The target is a DUF3572 domain-containing protein from an unclassified Hyphomicrobium, and the binder is an antibody Fv, with residues numbered straight along each chain.

Target: MQSDRAESIGVSALLFLAGETDRLVRFLTLTGLGPAELRAESRSPRILAAVLEHLLQDESLLLVFCASDSVPPEDIAPARRLLAEIAGEIDDPEFSA

Starting VH and VL: VH: QVQLVQSGAEVKKPGESVKVSCKASGYRFTNYAIHWVRQAPGQGLEWMGWISPLDGDTQYNEKFKGRVTITADKSTSTAYMELSSLRSEDTAVYYCARLRYRRAYWGQGTTVTVSS VL: DIQMTQSPSSLSASVGDRVTITCKASQNIYKWLAWYQQKPGKAPKLLISSASRLQSGVPSRFSGSGSGTDFTLTISSLQPEDFATYFCQQYVSDPLTFGQGTKVEIK

In silico complex, binder last:
């Protein structure tokens, strides 16, 4: 998978969550991210990977996203993995915190 | 460990500019925004703005009327805040911070004194 | 801009007292409120995020509550090391704004 496609999937997923307040609030609550942090860092591979991980943990939401944005469900895990790699997951002690 | 280390104290005259540095270590610099916050003597905290080091995107507090410029250098993991047209009321301690609300990290502060 | 108003601006209390500080936002900030402790000459220290989420390493005598516009910080049994200035801060929208602070002094 190319990085441009992984980024595109991540951005689409973030916009999908932001399109409904309940979805966005649940994402922020479960990840511990604040709205200001999300706004300041919304384009970072770290944030985009977190969005895709959130979807991977909720199959029904994942399938709604994939249908609405015409993304194959099998592309989500590879996109998350590539975004986490670009963000230097192994070199960032704060990545999961 | 995450550290933000700021440049040393500055003494300036009205009308001059000051540029404070904030060197980050212990984490991936481009993954997190850097905020600038100041505190005048005996006063509360005032947010000045943030930068995303990934793409250089910024947001500023309008109170500074375009006098503040925040930049970042990815190659040195260093953020900068420049305040121009200094006034005596700009005398304050200036902090850089990584304001992640699971864990917040603050620089040690840089005292800027503006006096004639 | 969202204004954050703390009360009281200062208080004196004895070791062992229960201390309550309030913070009011000028508009709904849901639960996105942080509490900081600041000692003289030091940077602020984050105590609580999301109105009630205690930060790692912060003593359990600190607690926060509230949502919407009305928030409280409680110190259940004041200790000598707790005299400091406390700030609330909203993080729902730019500009990020802080309360004016509450100075807690020991009698």
């Amino acid at each position: 998978m190319q990085s441009d496609r992984a980024e595109s999937i991540g951005v689409s997923a973030l916009l999908f969550l932001a399109g409904e307040t309940d979805r966005l609030v649940r994402f922020l609550t479960l990840t511990g991210l604040g709205p200001a942090e999300l706004r300041a860092e919304s384009r970072s591979p770290r944030i985009l990977a977190a969005v895709l991980e959130h979807l991977l943990q909720d199959e029904s939401l994942l399938l709604v996203f994939c249908a609405s944005d015409s993304v194959p469900p099998e592309d989500i895990a590879p996109a998350r993995r590539l975004l986490a790699e670009i963000a230097g997951e192994i070199d960032d002690p704060e990545f999961s915190a | 460990q995450v550290q933000l280390v700021q440049s040393g104290a500055e003494v300036k005259k009205p009308g001059e500019s000051v540029k404070v540095s904030c060197k980050a270590s212990g984490y991936r610099f481009t993954n997190y925004a850097i905020h600038w916050v100041r505190q005048a003597p005996g006063q509360g905290l005032e947010w000045m703005g943030w930068i995303s080091p990934l793409d250089g995107d910024t947001q500023y507090n309008e109170k500074f009327k375009g006098r503040v410029t925040i930049t970042a250098d990815k190659s040195t993991s260093t953020a900068y805040m420049e305040l121009s047209s200094l006034r005596s009321e700009d005398t304050a301690v200036y902090y850089c911070a990584r304001l992640r609300y699971r864990r917040a990290y603050w620089g040690q502060g840089t005292t800027v004194t503006v006096s004639s | 801009d969202i204004q954050m108003t703390q009360s009281p601006s200062s208080l004196s209390a004895s070791v062992g007292d229960r201390v309550t500080i309030t913070c009011k936002a000028s508009q709904n900030i849901y639960k996105w409120l942080a509490w900081y402790q600041q000692k003289p000459g030091k940077a602020p220290k984050l105590l609580i995020s999301s109105a009630s989420r205690l930060q790692s390493g912060v003593p359990s005598r600190f607690s926060g509550s509230g949502s919407g516009t009305d928030f409280t910080l409680t110190i259940s049994s004041l200790q000598p090391e707790d005299f400091a200035t406390y700030f609330c801060q909203q993080y729902v929208s730019d500009p990020l704004t802080f309360g004016q602070g509450t100075k807690v002094e020991i009698k």

The structures are computed, and so is the effect of every mutation, which comes from comparing interface scores on predicted models; nothing here is measured.

The first candidate carries a single mutation in CDR-H3, VH Tyr101His. Predicted binding is improved, so His101 joins the working design. The contacts don't explain this: in both models the side chain only brushes target Glu37. Histidine is smaller than tyrosine and can carry a positive charge, which might suit an acidic neighbor, but that is an inference.

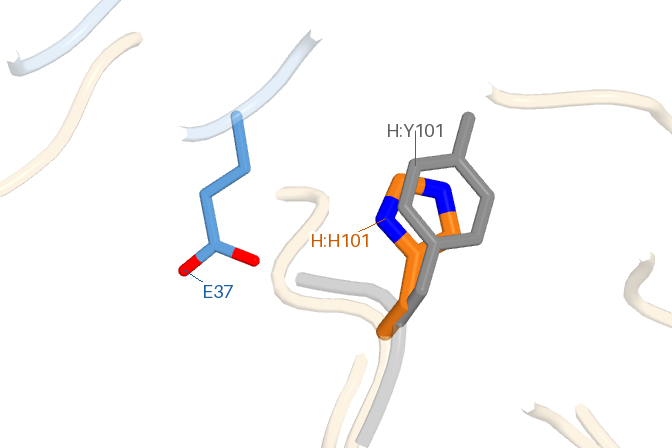
VH Tyr101His beside target Glu37, with the old side chain in gray, the new one in orange and the target residue in blue. In every panel, a dashed line is a polar contact in that particular model; only those that persist from model to model count as bonds in the text.

Next come three VH mutations together: Tyr32Arg in CDR-H1, with Trp50Tyr and Ser52Gly in CDR-H2. Predicted binding is greatly reduced, and the working design stays as it was. Tyr32 had packed on target Glu41 and Arg46 and hydrogen-bonded to Asp92. Arg32 gains a salt bridge with Glu41 and a hydrogen bond to the backbone of Ser96, but it also puts a positive charge near Arg46. That repulsion may contribute to the loss. Tyr50 still packs on Ala40, and position 52 makes only slight contact with Ala40 either way, so the contacts point mostly to position 32 without proving it.

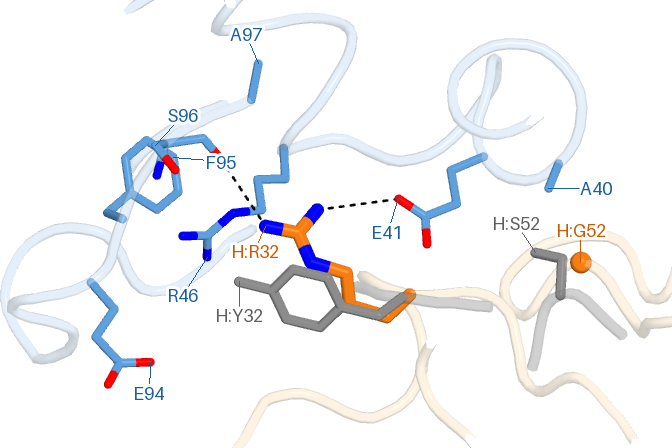
VH Tyr32Arg and Ser52Gly, with target residues Ala40, Glu41, Arg46, Glu94, Phe95, Ser96 and Ala97.

Another triple in VH combines Asp55Tyr in CDR-H2 with Arg100His and Tyr105Met in CDR-H3. This candidate is superior by the score, and all three mutations are carried forward. Asp55 had a salt bridge with target Arg43; Tyr55 packs on that arginine instead. Arg100 sat close to Arg46, and His100 relieves that like-charge contact while keeping a hydrogen bond to the backbone of Ala97, a plausible part of the gain. Met105 drops Tyr105's packing and hydrogen bond to Glu94, while VH Val2 and Tyr27 now pack on Glu94. Salt bridges from VH Arg103 to Glu94 and VL Asp94 to Arg39 disappear. The three mutations can't be ranked against each other.

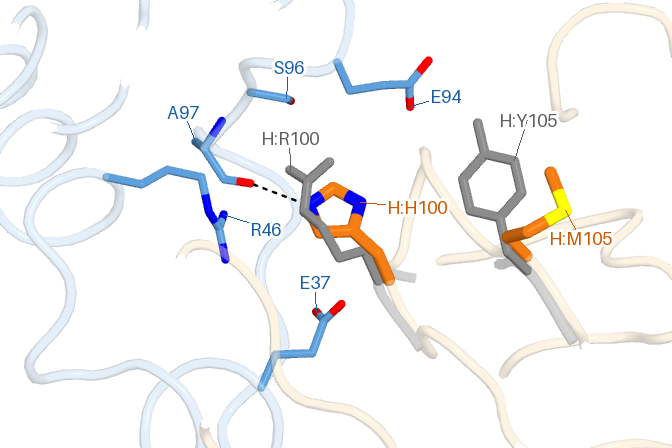
VH Arg100His and Tyr105Met, with target residues Glu37, Arg46, Glu94, Ser96 and Ala97.

The following candidate has VH Tyr32Pro in CDR-H1 plus VL Tyr91Ser and Ser93Thr in CDR-L3. It is far inferior by the score and is dropped. Tyr32 had packed on target Arg46 and hydrogen-bonded to the backbone of Glu94; Pro32 packs on Phe95 instead. VL Tyr91 had packed on Gly34 and Glu37, and Ser91 loses that packing, though its backbone still pairs with Ala36. Position 93 touches the target only lightly before and after. Losing two aromatic side chains at once probably costs contact area, but their shares can't be separated.

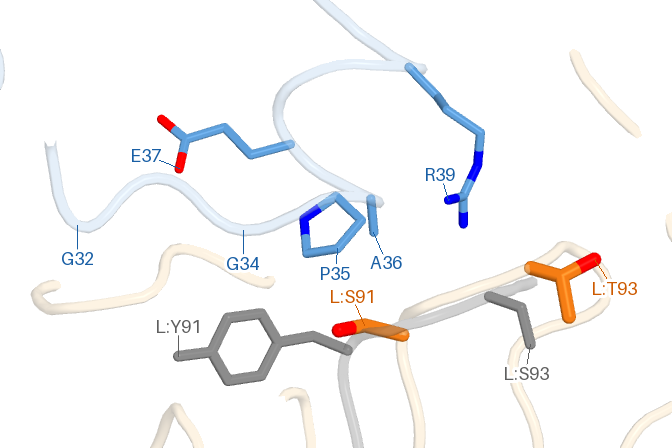
VL Tyr91Ser and Ser93Thr, with target residues Gly32, Gly34, Pro35, Ala36, Glu37 and Arg39.

Now take VH Asn31Gly in CDR-H1, VL Trp32Ser in CDR-L1 and VL Leu96Arg in CDR-L3. Predicted binding is greatly reduced, and the working design is unchanged. Asn31 had packed on target Arg46 and hydrogen-bonded through its side chain to the backbone of Ala87; Gly31 keeps only a backbone hydrogen bond to Arg46. VL Trp32 had packed on Leu28, Gly34 and Pro35 and hydrogen-bonded to the backbone of Leu33, whereas Ser32 just grazes Gly34 and Pro35. Arg96 actually gains contact with Ala36. The likeliest reason is the lost side-chain contact at the first two positions, in unknown proportion.

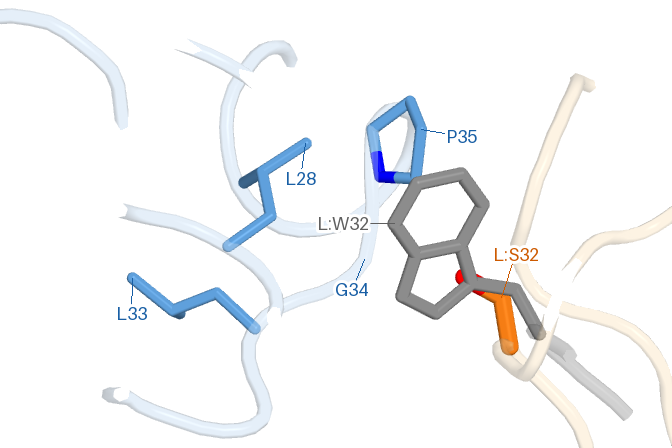
VL Trp32Ser, with target residues Leu28, Leu33, Gly34 and Pro35.

A single mutation follows in CDR-H2, VH Tyr55Asp, restoring the starting residue. Predicted binding is unchanged, and the working design keeps Tyr55. Tyr55 packs on target Arg43, while Asp55 hardly reaches it in this model. VH Leu54 picks up packing on Arg43, but VH Asp57 loses its salt bridge there. These shifts may roughly cancel. By this test, Tyr55 alone does not account for the earlier gain it arrived with.

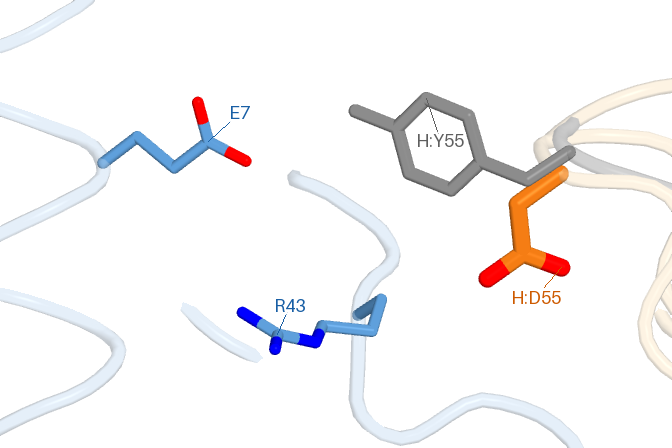
VH Tyr55Asp, with target residues Glu7 and Arg43.

The same VH Tyr55Asp returns alongside VH His100Arg in CDR-H3 and VL Val92Ala in CDR-L3. This combination is inferior by the score and is not adopted. Asp55 forms a salt bridge with target Arg43 this time. Arg100 gains a salt bridge with Glu37 but again sits near the like-charged Arg46, which may offset the benefit. VL Ala92 loses a backbone-to-backbone hydrogen bond with Ala36 and keeps one to Arg39. Since Tyr55Asp is neutral alone, suspicion falls on the other two mutations or on the combination.

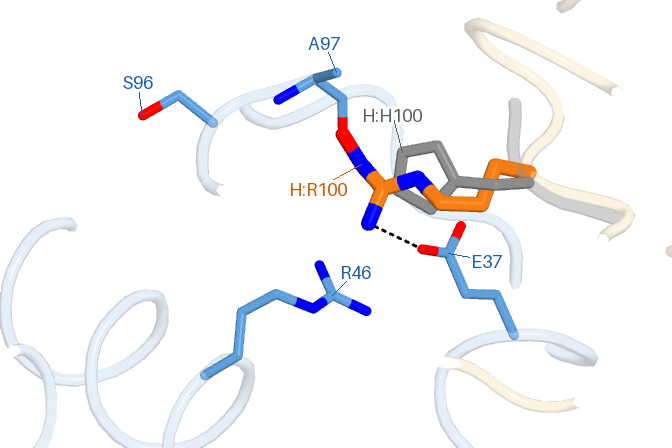
VH His100Arg, with target residues Glu37, Arg46, Ser96 and Ala97.

VH Leu99Val, alone in CDR-H3, gives reduced predicted binding, so Leu99 stays. Neither side chain does more than graze target Glu37, and direct contacts don't explain the drop. Valine is smaller than leucine, so it may support the loop differently, but the contacts can't confirm that.

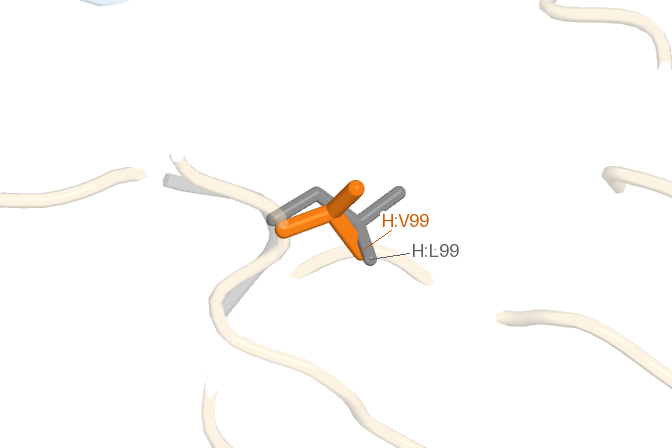
VH Leu99Val, with no target residue close enough to be drawn.

VH His101Tyr in CDR-H3 is then combined with VL Trp32Phe in CDR-L1 and VL Val92Asn in CDR-L3. The result is a large reduction in predicted binding, and the working design stands. His101 now packs on target Gly32, Leu33 and Glu37, with hydrogen bonds to Glu37 and to the backbone of Thr31; Tyr101 loses every contact with Glu37. VL Phe32 still packs on Leu28 and Pro35 but lacks a polar group to replace tryptophan's hydrogen bond to the backbone of Leu33. Asn92 loses the backbone pairing with Ala36. Reverting His101 probably contributes, given its solo gain, but the rest can't be apportioned.

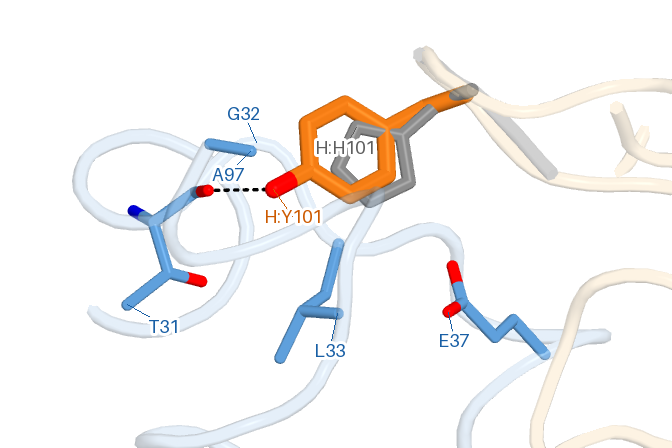
VH His101Tyr, with target residues Thr31, Gly32, Leu33, Glu37 and Ala97.

Three neighboring VH positions change next: Asn31Asp in CDR-H1, with Leu54Tyr and Tyr55Glu in CDR-H2. The candidate is inferior by the score and goes no further. Asp31 still packs on target Arg46 but loses the side-chain hydrogen bond to the backbone of Ala87. Tyr54 gains packing, reaching Arg43 and Pro45 as well as Ser44. Glu55 forms a salt bridge with Arg43 but lies close to Glu7, where like charges should repel. That may be part of the cost; extra contact at position 54 does not rescue the group.

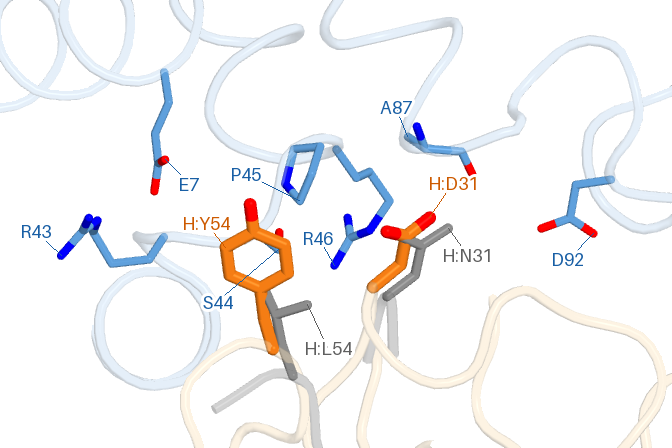
VH Asn31Asp and Leu54Tyr, with target residues Glu7, Arg43, Ser44, Pro45, Arg46, Ala87 and Asp92.

With VH Leu54Ile in CDR-H2, VL Tyr30Asn in CDR-L1 and VL Ser93Glu in CDR-L3, predicted binding is improved, and all three enter the working design. Ile54 packs on target Pro45 where Leu54 had packed on Ser44, and VH Asn31 adds packing on Ala87. VL position 30 has no steady contact before or after, and Glu93 only grazes Ala36. Two nonpolar groups meeting at Ile54 and Pro45 is a reasonable partial explanation, but no mutation here is isolated.

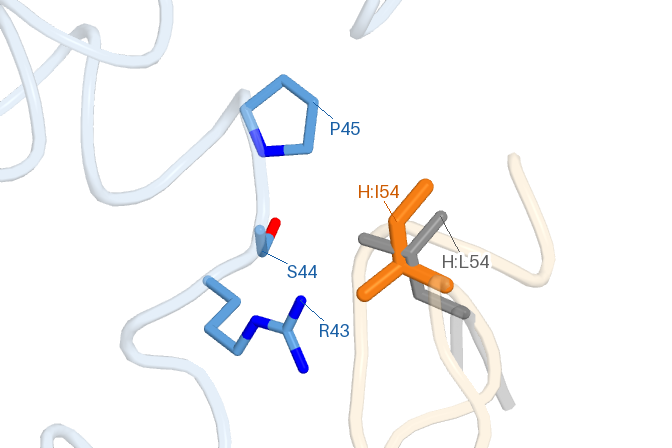
VH Leu54Ile, with target residues Arg43, Ser44 and Pro45.

VH Arg28Thr, a lone mutation in CDR-H1, leaves predicted binding unchanged, and Arg28 is retained. Arg28 packs on target Ala87 and hydrogen-bonds to the backbone of Ile86. Thr28 gives up both but adds a side-chain hydrogen bond to Asp92, alongside the backbone one already there. The shorter polar residue seems to compensate for what it loses.

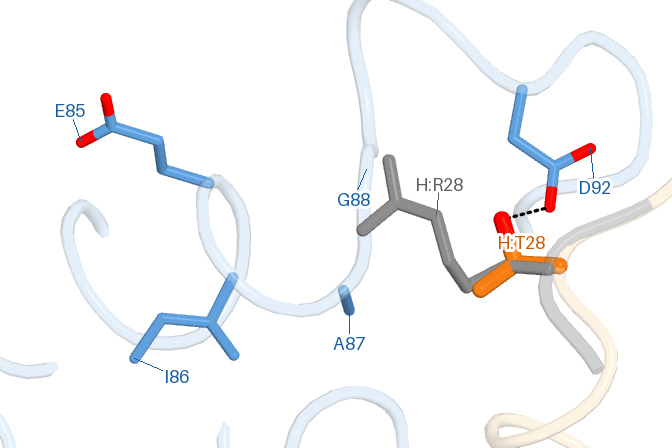
VH Arg28Thr, with target residues Glu85, Ile86, Ala87, Gly88 and Asp92.

Consider VH Tyr32Leu in CDR-H1 and Arg103Lys in CDR-H3, together with VL Ser50Gly in CDR-L2. Predicted binding falls greatly, and none of them is kept. Leu32 packs on target Glu41, losing Tyr32's packing on Arg46 and its hydrogen bond to the backbone of Glu94, which a leucine side chain cannot make. Lys103 loses Arg103's packing on Ser96, and VL position 50 had little contact to lose. The polar role of Tyr32 is a likely factor, not an isolated one.

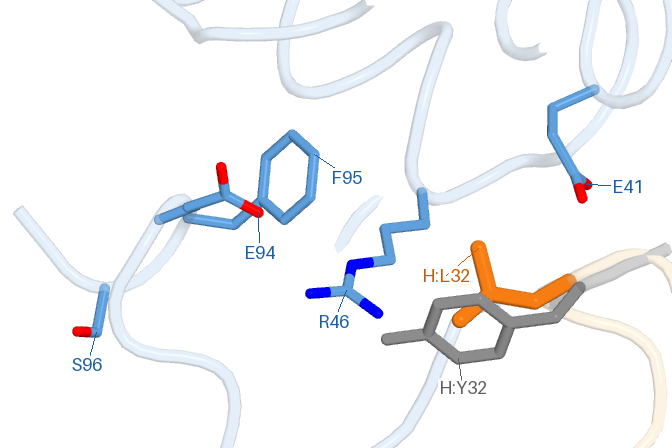
VH Tyr32Leu, with target residues Glu41, Arg46, Glu94, Phe95 and Ser96.

VH Gly26Pro in CDR-H1 joins Leu99Ala and Arg103Phe in CDR-H3. By the score this candidate is inferior, and the working design remains. Phe103 has no steady target contact, whereas Arg103 packed on target Ser96. Ala99, like Leu99, barely meets Glu37. VH Val2 and Tyr27 lose their packing on Glu94, while Asn31 and Tyr32 gain hydrogen bonds to Asp92. Swapping a charged side chain for a nonpolar one may hurt at position 103, but the contacts don't settle which mutation matters most.

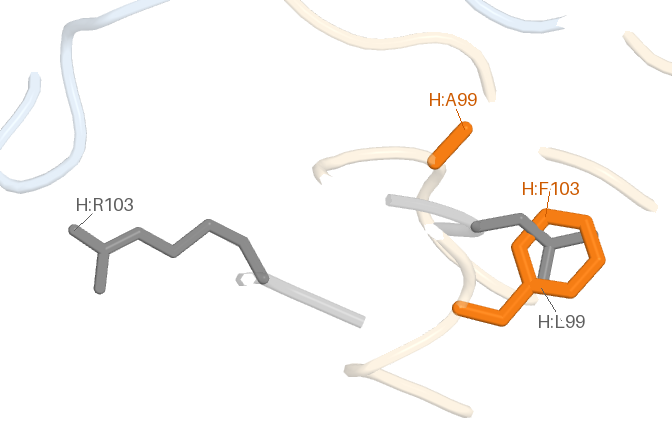
VH Arg103Phe and Leu99Ala, with the old binder laid onto the new pose and no target residue close enough to be drawn.

VH Tyr27Ala, Arg28His and Tyr32Ser all fall in CDR-H1. Together they are far inferior by the score, and the working design is kept. Ala27 loses packing on target Glu94, His28 only skims Ala87, Gly88 and Asp92, and Ser32 loses both the packing on Arg46 and the hydrogen bond to the backbone of Glu94. Removing two large aromatic side chains plausibly accounts for much of this, though the three effects remain entangled.

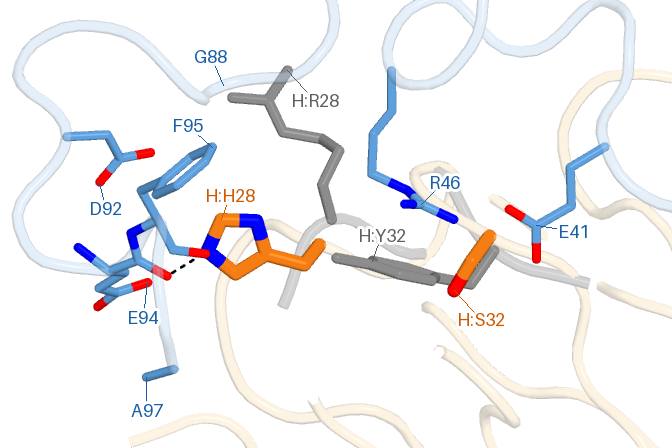
VH Arg28His and Tyr32Ser, with target residues Glu41, Arg46, Gly88, Asp92, Glu94, Phe95 and Ala97.

The best design overall is therefore the one completed by VH Leu54Ile, VL Tyr30Asn and VL Ser93Glu, on top of VH Tyr101His, Asp55Tyr, Arg100His and Tyr105Met. Its predicted binding is far better than the start's.

Final VH and VL: VH: QVQLVQSGAEVKKPGESVKVSCKASGYRFTNYAIHWVRQAPGQGLEWMGWISPIYGDTQYNEKFKGRVTITADKSTSTAYMELSSLRSEDTAVYYCARLHHRRAMWGQGTTVTVSS VL: DIQMTQSPSSLSASVGDRVTITCKASQNINKWLAWYQQKPGKAPKLLISSASRLQSGVPSRFSGSGSGTDFTLTISSLQPEDFATYFCQQYVEDPLTFGQGTKVEIK

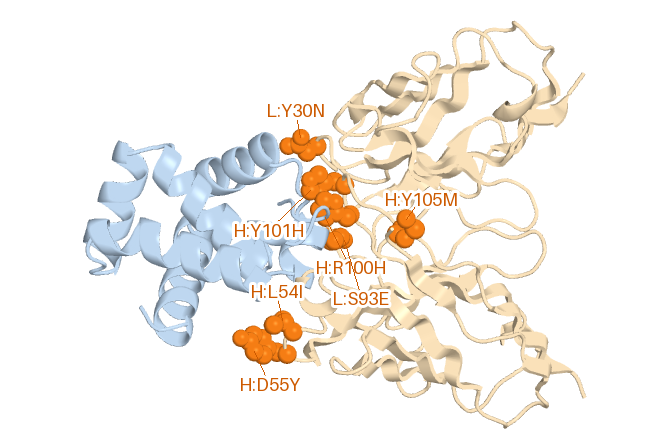
The whole final complex, with the target in pale blue, the binder in pale orange and the side chains that differ from the start as orange spheres.

For this target, the predictions favor an aromatic, hydrogen-bonding tyrosine at VH 32, against target Arg46 and the backbone of Glu94. Arginine, proline, leucine and serine there all belong to greatly weakened candidates, though always with other mutations. Asparagine at VH 31 is favored over glycine or aspartate with the same caution. In CDR-H3, His101 has the clearest support, and Leu99 is worth keeping even though its contacts don't show why. His100 looks preferable to arginine near Arg46, and Arg103 to lysine or phenylalanine, but only from grouped changes.

In VL, keep Trp32 against Leu28, Gly34 and Pro35, Tyr91 against Gly34, and Val92 beside Ala36; every replacement tried there sits in a weakened group. VH 28 accepts arginine or threonine, and VH 55 accepts tyrosine or aspartate, while glutamate at 55 risks crowding Glu7. Isoleucine at VH 54 is a reasonable choice against Pro45. VH Asp57 with Arg43 and VH Arg98 with Glu94 are charge pairs in the final model, though neither was varied. Above all, avoid placing positive charge by Arg46 or trimming the aromatic side chains that cover this surface.